# A nanobody against a 3-hydroxyacyl-ACP dehydratase

The starting design is a 126-residue nanobody (VHH) directed at a 3-hydroxyacyl-(acyl-carrier-protein) dehydratase from Betaproteobacteria. Every structure and every effect on binding described here is a computational prediction, not a measurement.

Target sequence: MIHETSVTVAADHPAFAGHFPGRPILPGVVLLGWAAKALGDVLGRTVPPCDIASAKFLRPVAPGTRLVIRLTQQPSGAWRFDIVDGSDAVATGSLKVPAA

Starting nanobody: QVQLQESGGGLVQAGGSLRLSCAASGNTSRLSVYGWYRQAPGKERELVASILLGVLRLYADSVKGRFTISRDNAKNTVYLQMNSLKPEDTAVYYCAAATLASVDGGGVGEDDYQYWGQGTQVTVSS

Folding the sequences together gives this model.
């Protein structure tokens, strides 16, 4: 089952200050944070610190972009995330969640 | 404006354990990423572990299952618990920190960290 949620990147997001003047680009750490929060919403709980099994950042993200975060549980129990801007893949990876 | 102070290094026998601490002081409220790096004699400095946003942990393959990074937000302190130590773990261990604005979307590389501690020596004897 695929779980989806959307996030619009606020044009005034504080991570754009200094990153980079004239070329605002959302840091990948912010994307990972949104994936972790989305996973917490799917699980109905605050997610304990979890391990990043993999992460790839494929495209830069500008202010105002609407992103869709897709979560799929793999047979291993790990959670694959795919973050997209329309048809363009932005980030992909996998999170391992400790047992509750 | 930010100072990082490592402690907890020392001499330990192979198979033993150590816990490193990194106390952050100064203007720390915007720090979102902490990492532990190490540098062995004759080698380049390498990432050991990082903790992002207090909730996501990343480990070098060589330490997975043996080392655990954690953060105590109330104390502004990051820990590295090192178990099952090997002589190959002998190095100077550095704490590093960055804000969200300084971290590139391509990962958290050494050049992305704005603040570094002085290092603490860990020596693992056979």
């Amino acid at each position: 089952m695929i779980h989806e949620t959307s996030v619009t990147v606020a044009a005034d997001h504080p991570a754009f200050a200094g990153h980079f003047p004239g070329r605002p680009i959302l840091p990948g750490v912010v994307l990972l944070g949104w994936a972790a929060k989305a996973l917490g919403d799917v699980l109905g709980r605050t997610v304990p610190p979890c391990d990043i099994a993999s992460a790839k950042f494929l495209r830069p993200v500008a202010p105002g972009t609407r992103l869709v975060i897709r979560l799929t549980q793999q047979p291993s129990g790990a959670w694959r995330f795919d973050i997209v801007d329309g048809s363009d893949a932005v980030a992909t990876g996998s999170l391992k969640v400790p047992a509750a | 404006q930010v100072q990082l102070q490592e402690s907890g290094g020392g001499l330990v026998q192979a198979g033993g354990s150590l816990r490193l601490s990194c106390a952050a002081s100064g203007n720390t409220s915007r720090l979102s990423v902490y990492g532990w790096y190490r540098q062995a004699p004759g080698k380049e400095r390498e990432l050991v572990a990082s903790i992002l946003l207090g909730v996501l942990r990343l480990y070098a393959d060589s330490v997975k299952g043996r080392f655990t990074i954690s953060r105590d937000n109330a104390k502004n302190t990051v820990y590295l618990q090192m178990n099952s130590l090997k002589p190959e773990d002998t190095a100077v261990y550095y704490c590093a920190a960055a804000t969200l604005a300084s971290v590139d979307g391509g990962g958290v590389g050494e050049d992305d960290y704005q603040y570094w501690g002085q290092g603490t020596q860990v020596t693992v004897s056979s």

Residues are numbered sequentially along each chain, not by an antibody scheme. Target residues are always labelled as such, and all others belong to the nanobody.

CDR2 runs alongside a target strand. V55 and R57 hydrogen-bond backbone to backbone with target C50, and R57 does the same with target I52. R57 also lies against target P49 and forms a salt bridge with target D51. L56 sits among target L32, A36 and I52, with L58 also against target I52. Target V29, on a helix, is surrounded by V33 of CDR1, L52 and L53 of CDR2, and L100 and V103 of CDR3. L100 also reaches target V30, and the V103 backbone hydrogen-bonds to target H19.

Each mutant is built on and compared with the baseline, the best design up to that point.

1. The first mutant combines R57→P and G106→P. R57 holds the strand pairing and the salt bridge to target D51, while G106 in CDR3 only grazes target F57. The pair is predicted to be severely damaging and is dropped. The mutant finds no reliable placement on the target. Proline has neither a backbone NH to donate nor a positive charge, so R57→P is a natural suspect, although stiffening CDR3 at position 106 could also contribute.

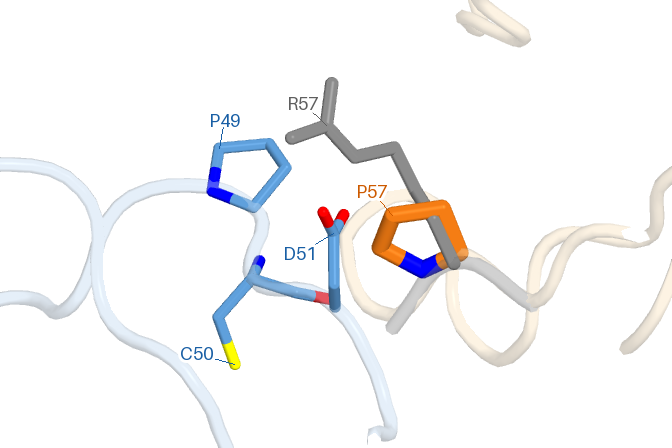
R57→P, laid onto the baseline's pose beside target P49, C50 and D51, with the old side chain gray, the new one orange and target residues blue. Only one of the repeated predictions is pictured each time, with dashes for its possible hydrogen bonds; the description keeps to bonds found in a majority of the models.

2. G54→F puts an aromatic ring on a CDR2 glycine that just brushes target P49. The mutation is predicted to be tolerated, with no real gain, so the baseline stands. F54 is as marginal to the interface as the glycine, and V33 loses touch with target V29. The ring apparently finds little to bury itself against.

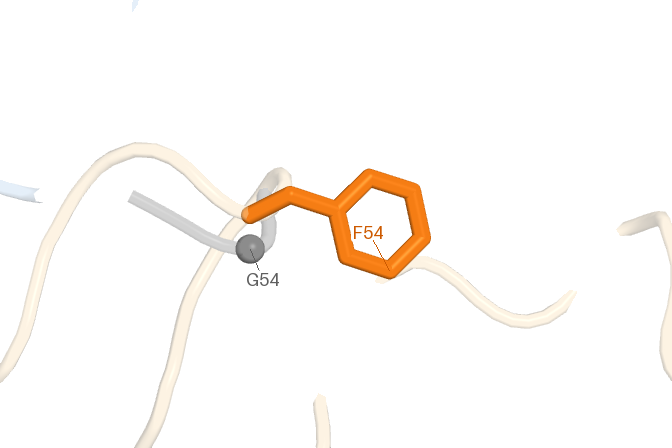
G54→F, with no target residue close enough to be drawn.

3. L52→E, L100→S and D104→N are made together. Both leucines lie against target V29, L100 also meets target V30, and D104 skims target H19 and G28. This combination is predicted to be heavily damaging and is discarded. No credible complex emerges. Putting a charge and a small polar group around exposed valines plausibly removes their hydrophobic cover, but the three mutations cannot be separated.

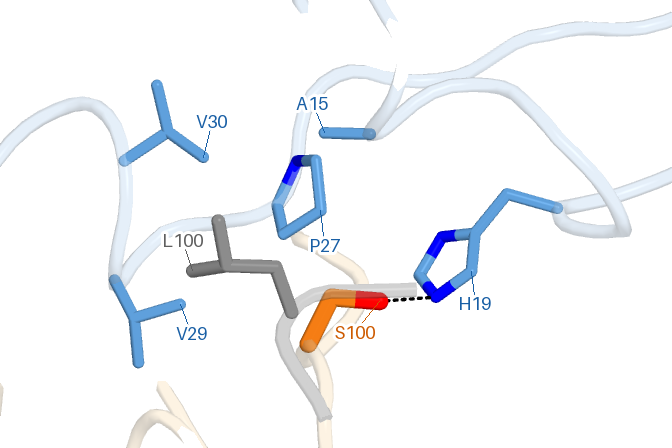
L100→S among target A15, H19, P27, V29 and V30.

4. G106→Q gives a side chain to the glycine at the edge of target F57. It is predicted to be advantageous and becomes the baseline. Q106 rests against target F57 and hydrogen-bonds to its backbone. V55 picks up target A36, while V33 and L52 slip away from target V29. Glutamine probably suits this spot because its methylenes can meet the target residue while its amide reaches the main chain.

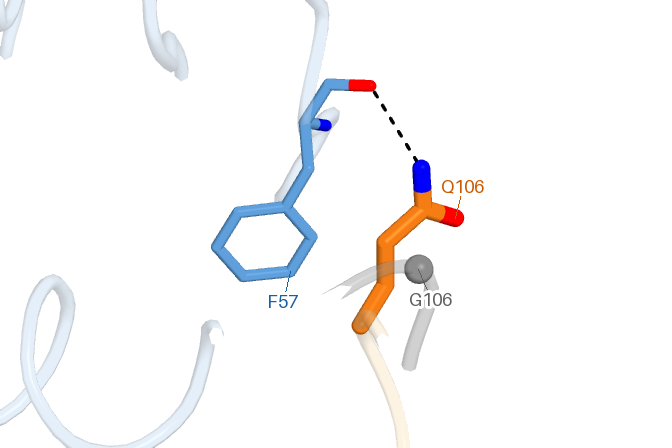
G106→Q next to target F57.

5. This mutant carries G54→V, L58→M and Q106→Y. G54 and L58 are in only slight contact with target P49 and I52, respectively, whereas Q106 is both against target F57 and bonded to its backbone. The prediction is severely damaging, and the baseline is unchanged. There is no dependable pose to inspect. Branched valine may strain the CDR2 turn in a way phenylalanine did not, or tyrosine may be too bulky at 106, but neither idea is tested alone.

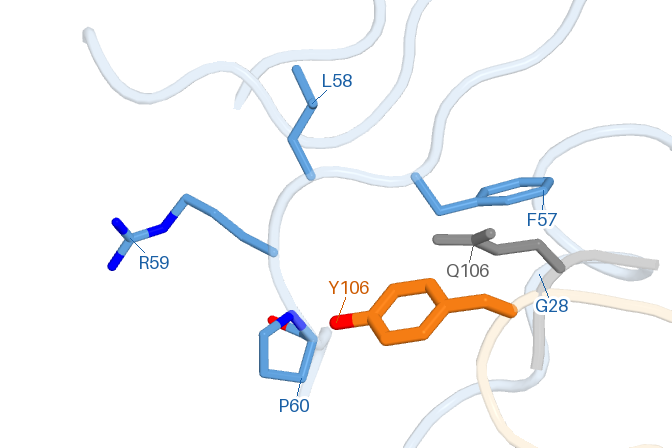
Q106→Y near target G28, F57, L58, R59 and P60.

6. A101→S, Q106→M and G107→E all fall in CDR3. A101 lightly touches target A17 and H19, Q106 engages target F57, and G107 has no persistent partner. Together they are predicted to be advantageous, and all three enter the baseline. S101 skims target P14, G18 and H19. M106 stays against target F57 and forms a backbone hydrogen bond with target G28, and E107 joins it at target F57. L52 regains target V29 as L100 loses it. Fuller coverage of the phenylalanine may explain the gain, though no single mutation can claim it.

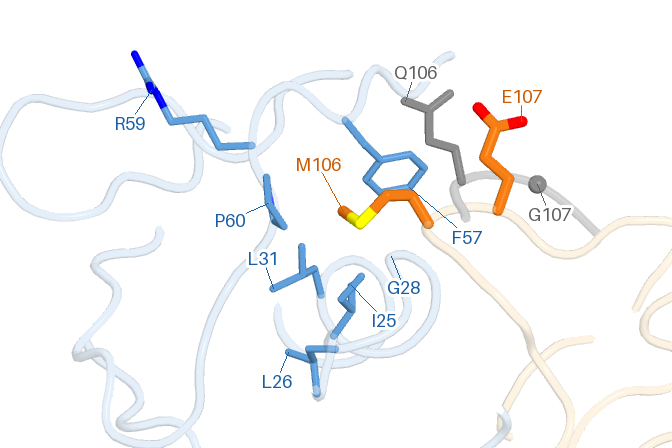
Q106→M and G107→E with target I25, L26, G28, L31, F57, R59 and P60.

7. L52→E is paired with L56→T. L52 covers target V29, and L56 is nestled among target L32, A36 and I52. The mutant is predicted to be strongly damaging and is set aside. It cannot be placed on the target with confidence. Both mutations bring polar groups to a nonpolar surface, which is the likely problem. Glutamate at 52 has now appeared in two such mutants, but never on its own.

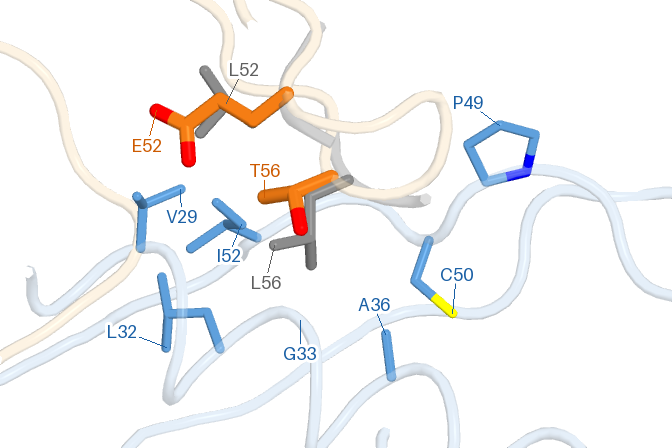
L56→T and L52→E, laid onto the baseline's pose near target V29, L32, G33, A36, P49, C50 and I52.

8. M106→Q restores glutamine where methionine contacts target F57 and bonds through its backbone to target G28. The swap is predicted to be tolerated, leaving the ranking about level, and methionine stays. Q106 keeps those contacts and adds hydrogen bonds to the backbones of target V29 and R59. These bring no evident benefit, perhaps because they merely replace bonds to water. The tie suggests that mutant 6 owes its gain to S101, E107 or both.

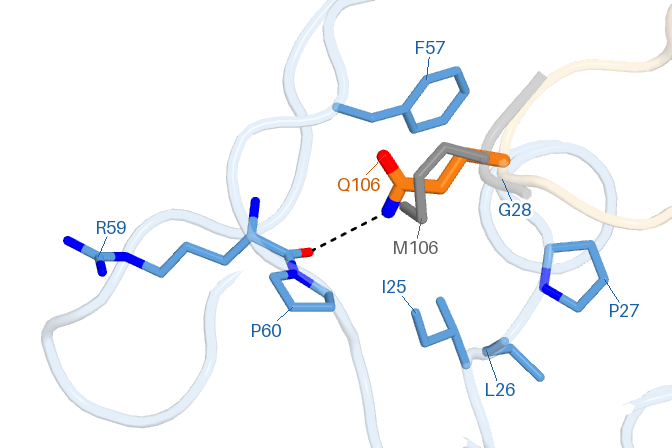
M106→Q beside target I25 through G28, F57, R59 and P60.

9. V55→D and Y59→L come next. V55 leans on target A36 and K37 and pairs with the backbone of target C50, while Y59 only grazes target D51. The two are predicted to be damaging and are not kept. D55 preserves the backbone bond but loses the side-chain contacts, and L59 has no lasting partner. New contacts of L100 with target V29 and M106 with target R59 do not compensate. Lost nonpolar contact at 55 is a reasonable explanation, although Y59→L may share the blame.

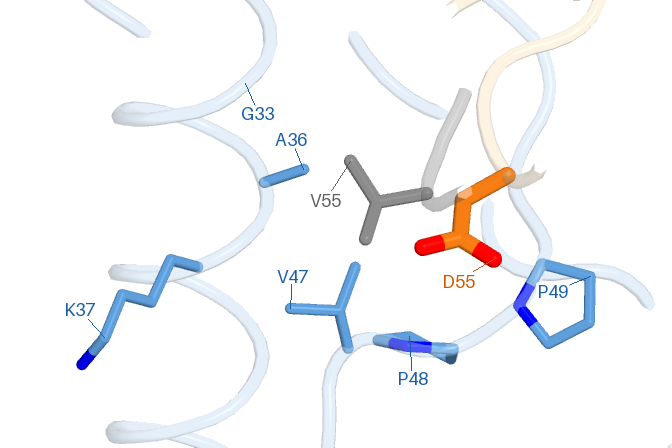
V55→D near target G33, A36, K37, V47, P48 and P49.

10. L53→N replaces one of the leucines against target V29 with a polar residue of similar size. On its own, this is predicted to be damaging, so leucine remains. N53 makes only faint contact with target V29 and G33, and V55 loses target A36. This face of the helix seems to want a hydrophobic partner and to offer an amide little in return.

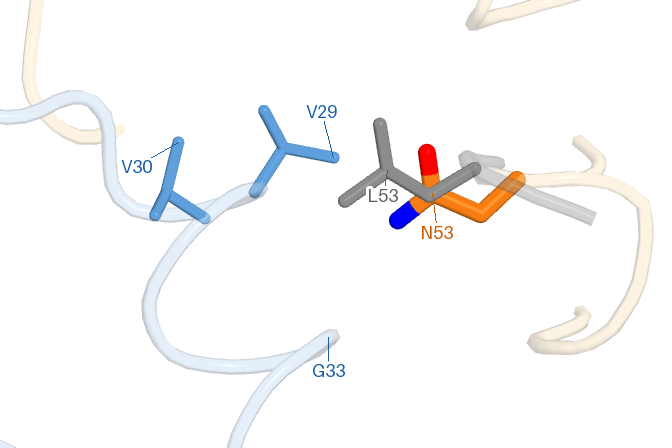
L53→N facing target V29, V30 and G33.

11. L52→Y is combined with M106→Q. L52 touches target V29, and M106 contacts target F57 and the backbone of target G28. The result is predicted to be advantageous, and both mutations are carried forward. Y52 spans target V29 and I52, while Q106 keeps the methionine's contacts and hydrogen-bonds to the backbone of target R59. Because M106→Q alone was neutral on this same baseline, tyrosine is the likelier source of the gain. Its ring is long enough to bridge helix and strand.

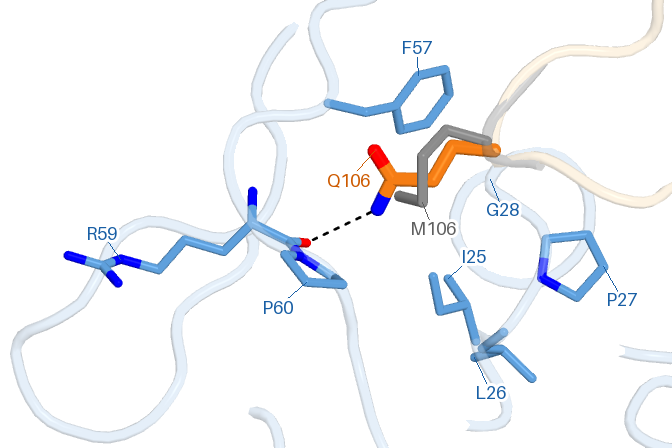
M106→Q with target I25 through G28, F57, R59 and P60.

12. L56→W and R57→Y alter neighbors in CDR2. L56 fits against target L32 and I52. R57 contacts target P49, pairs with target C50 and I52, and is salt-bridged to target D51. This double mutant is predicted to be severely damaging and is rejected. No trustworthy pose results. Tryptophan may overfill the leucine's niche, and tyrosine cannot form the salt bridge, so either could be responsible.

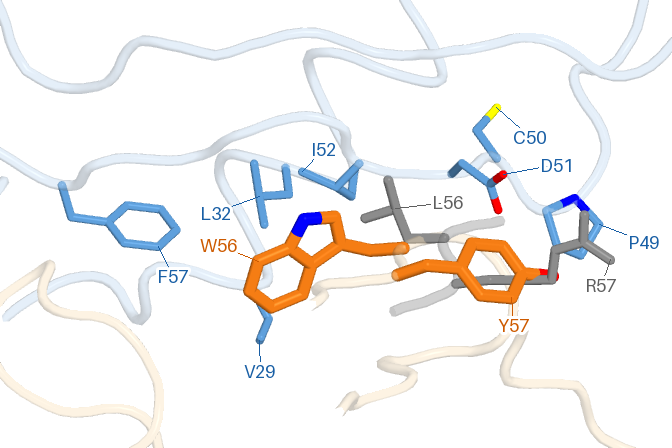
L56→W and R57→Y near target V29, L32, P49 through I52, and F57.

13. L58→R introduces a charge at the leucine adjoining target I52. It is predicted to be tolerated but no better, and the baseline keeps leucine. R58 still lies against target I52, while Y52 gains target L32 and L100 regains target V29. Arginine's aliphatic stem can presumably stand in for leucine, with its charged tip left in solvent.

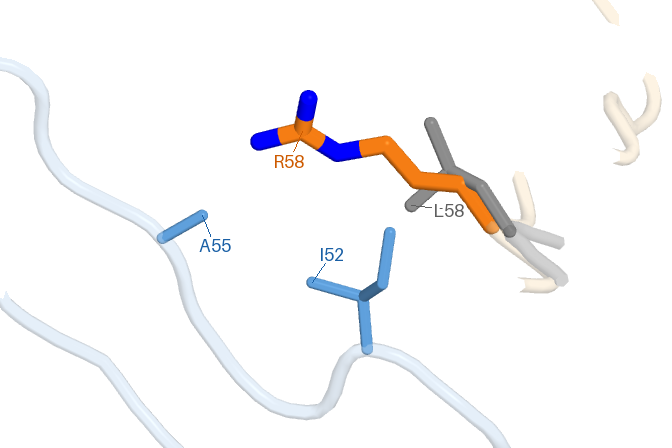
L58→R beside target I52 and A55.

14. L58→Y places a ring at the same contact with target I52. Again the mutation is predicted to be tolerated, with little change, and it is not adopted. Y58 hardly meets target I52, though L56 gains target G33 and V108 gains target V29. Since leucine, arginine and tyrosine rank alike, this side chain probably contributes little.

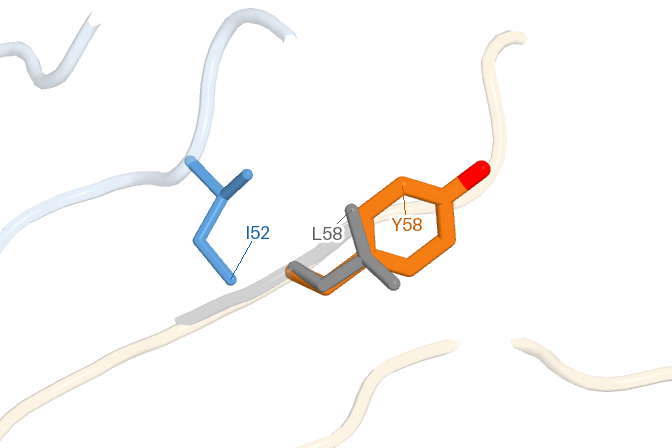
L58→Y beside target I52.

15. Q106→G removes a side chain from a residue that lies against target F57 and hydrogen-bonds to the backbones of target G28 and R59. The reversion is predicted to be tolerated, roughly matching the baseline, which retains glutamine. G106 only brushes target G28 and F57, but D104 takes over the backbone bond to target G28. Y52 also gains target L32, and L100 gains target V29. Glutamine helped in mutant 4 yet is dispensable here, perhaps because E107 now covers target F57 and the loop can rearrange.

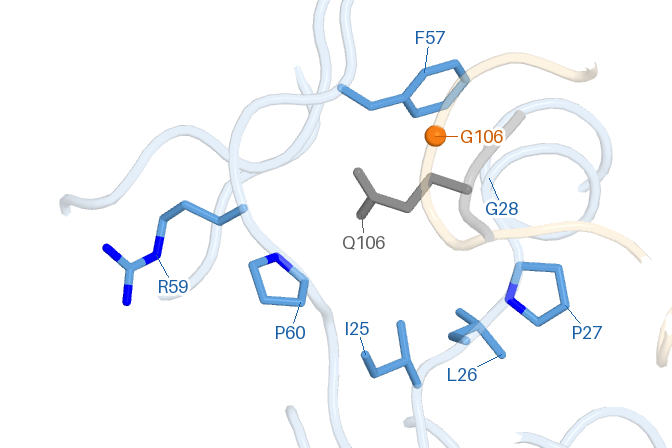
Q106→G near target I25 through G28, F57, R59 and P60.

16. V103→I slightly lengthens a CDR3 residue that rests on target P27 and bonds through its backbone to target H19. This mutation is predicted to be advantageous and joins the baseline. I103 keeps target P27 but loses the hydrogen bond. Elsewhere, V33 and L100 close onto target V29, and Y52 reaches target L32. The extra carbon may seat the loop better, but similar contacts appeared in neutral mutants, so they do not fully explain the gain.

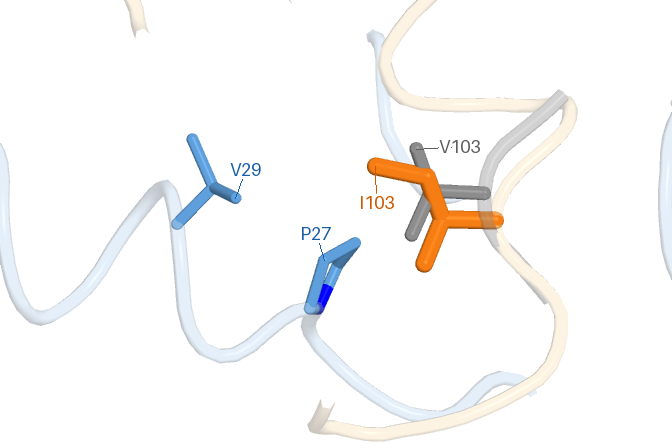
V103→I next to target P27 and V29.

17. V33→I and L53→F enlarge two residues that both touch target V29. The pair is predicted to be tolerated, with no net improvement, and neither is retained. Both keep target V29, and F53 extends over target G33. However, Y52 loses target L32 and L100 loses target V29. Added bulk around this valine may simply trade one contact for another.

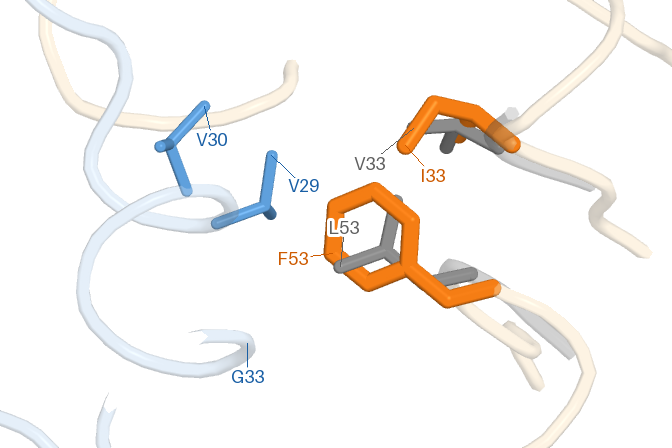
L53→F and V33→I around target V29, V30 and G33.

18. L53→F, V55→I and L58→N all lie in CDR2. L53 touches target V29, V55 pairs with the backbone of target C50, and L58 adjoins target I52. The set is predicted to be advantageous and becomes the baseline. F53 covers target V29 and G33, I55 preserves the backbone bond, and N58 only skims target I52. R57 settles closer against target C50, while V33 and L100 lose target V29. A ring may fit well over a helical glycine, but F53 brought no net gain alongside I33, and the credit here cannot be divided.

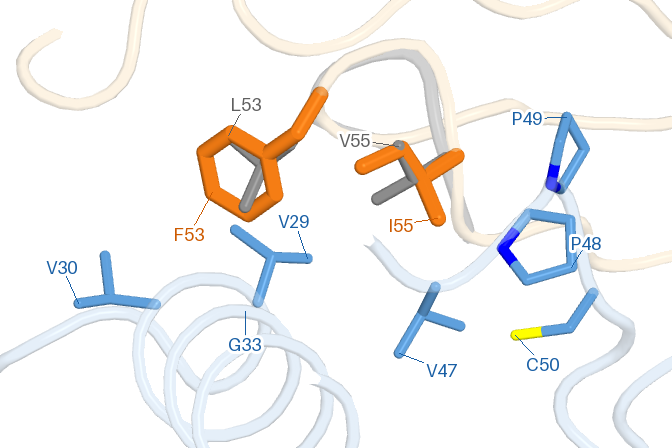
V55→I and L53→F with target V29, V30, G33 and V47 through C50.

Mutant 18 is the best design overall. It ranks far above the start in predicted binding, and its interface is modelled with confidence. It carries L52→Y, L53→F, V55→I, L58→N, A101→S, V103→I, G106→Q and G107→E.

Final nanobody: QVQLQESGGGLVQAGGSLRLSCAASGNTSRLSVYGWYRQAPGKERELVASIYFGILRNYADSVKGRFTISRDNAKNTVYLQMNSLKPEDTAVYYCAAATLSSIDGQEVGEDDYQYWGQGTQVTVSS

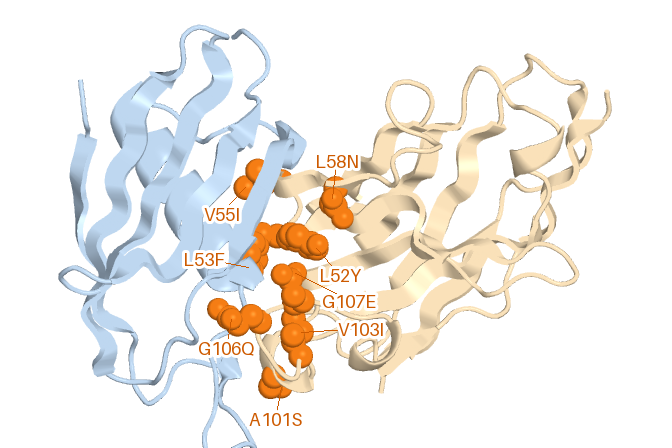
The whole final complex, with the target pale blue, the nanobody pale orange and side chains that differ from the start as orange spheres.

The predictions favor a binder that pairs CDR2 with the target strand at C50 to I52 and covers the adjoining helix with hydrophobic side chains. R57 supplies backbone bonds and the salt bridge to target D51, and L56 fits among target L32, A36, I52 and L95. Both are best left alone, since every mutant altering either loses its pose, though always with another mutation present. Position 52 favors tyrosine, bridging target V29, L32 and I52. Position 53 suits leucine or phenylalanine against target V29, and position 55 suits valine or isoleucine. Position 58 is permissive.

In CDR3, the favored arrangement has L100 against target A15 and V30, S101 by target A15, A17 and H19, and isoleucine at 103 on target P27. Target F57 is best covered from positions 106 and 107, although with E107 present, glutamine, methionine and glycine all serve at 106.

The clearest thing to avoid is a small polar residue such as asparagine at 53. Combined mutants also caution against acidic or small polar residues at 52, 55, 56 and 100, proline in the paired strand, and large aromatics at 56 and 57.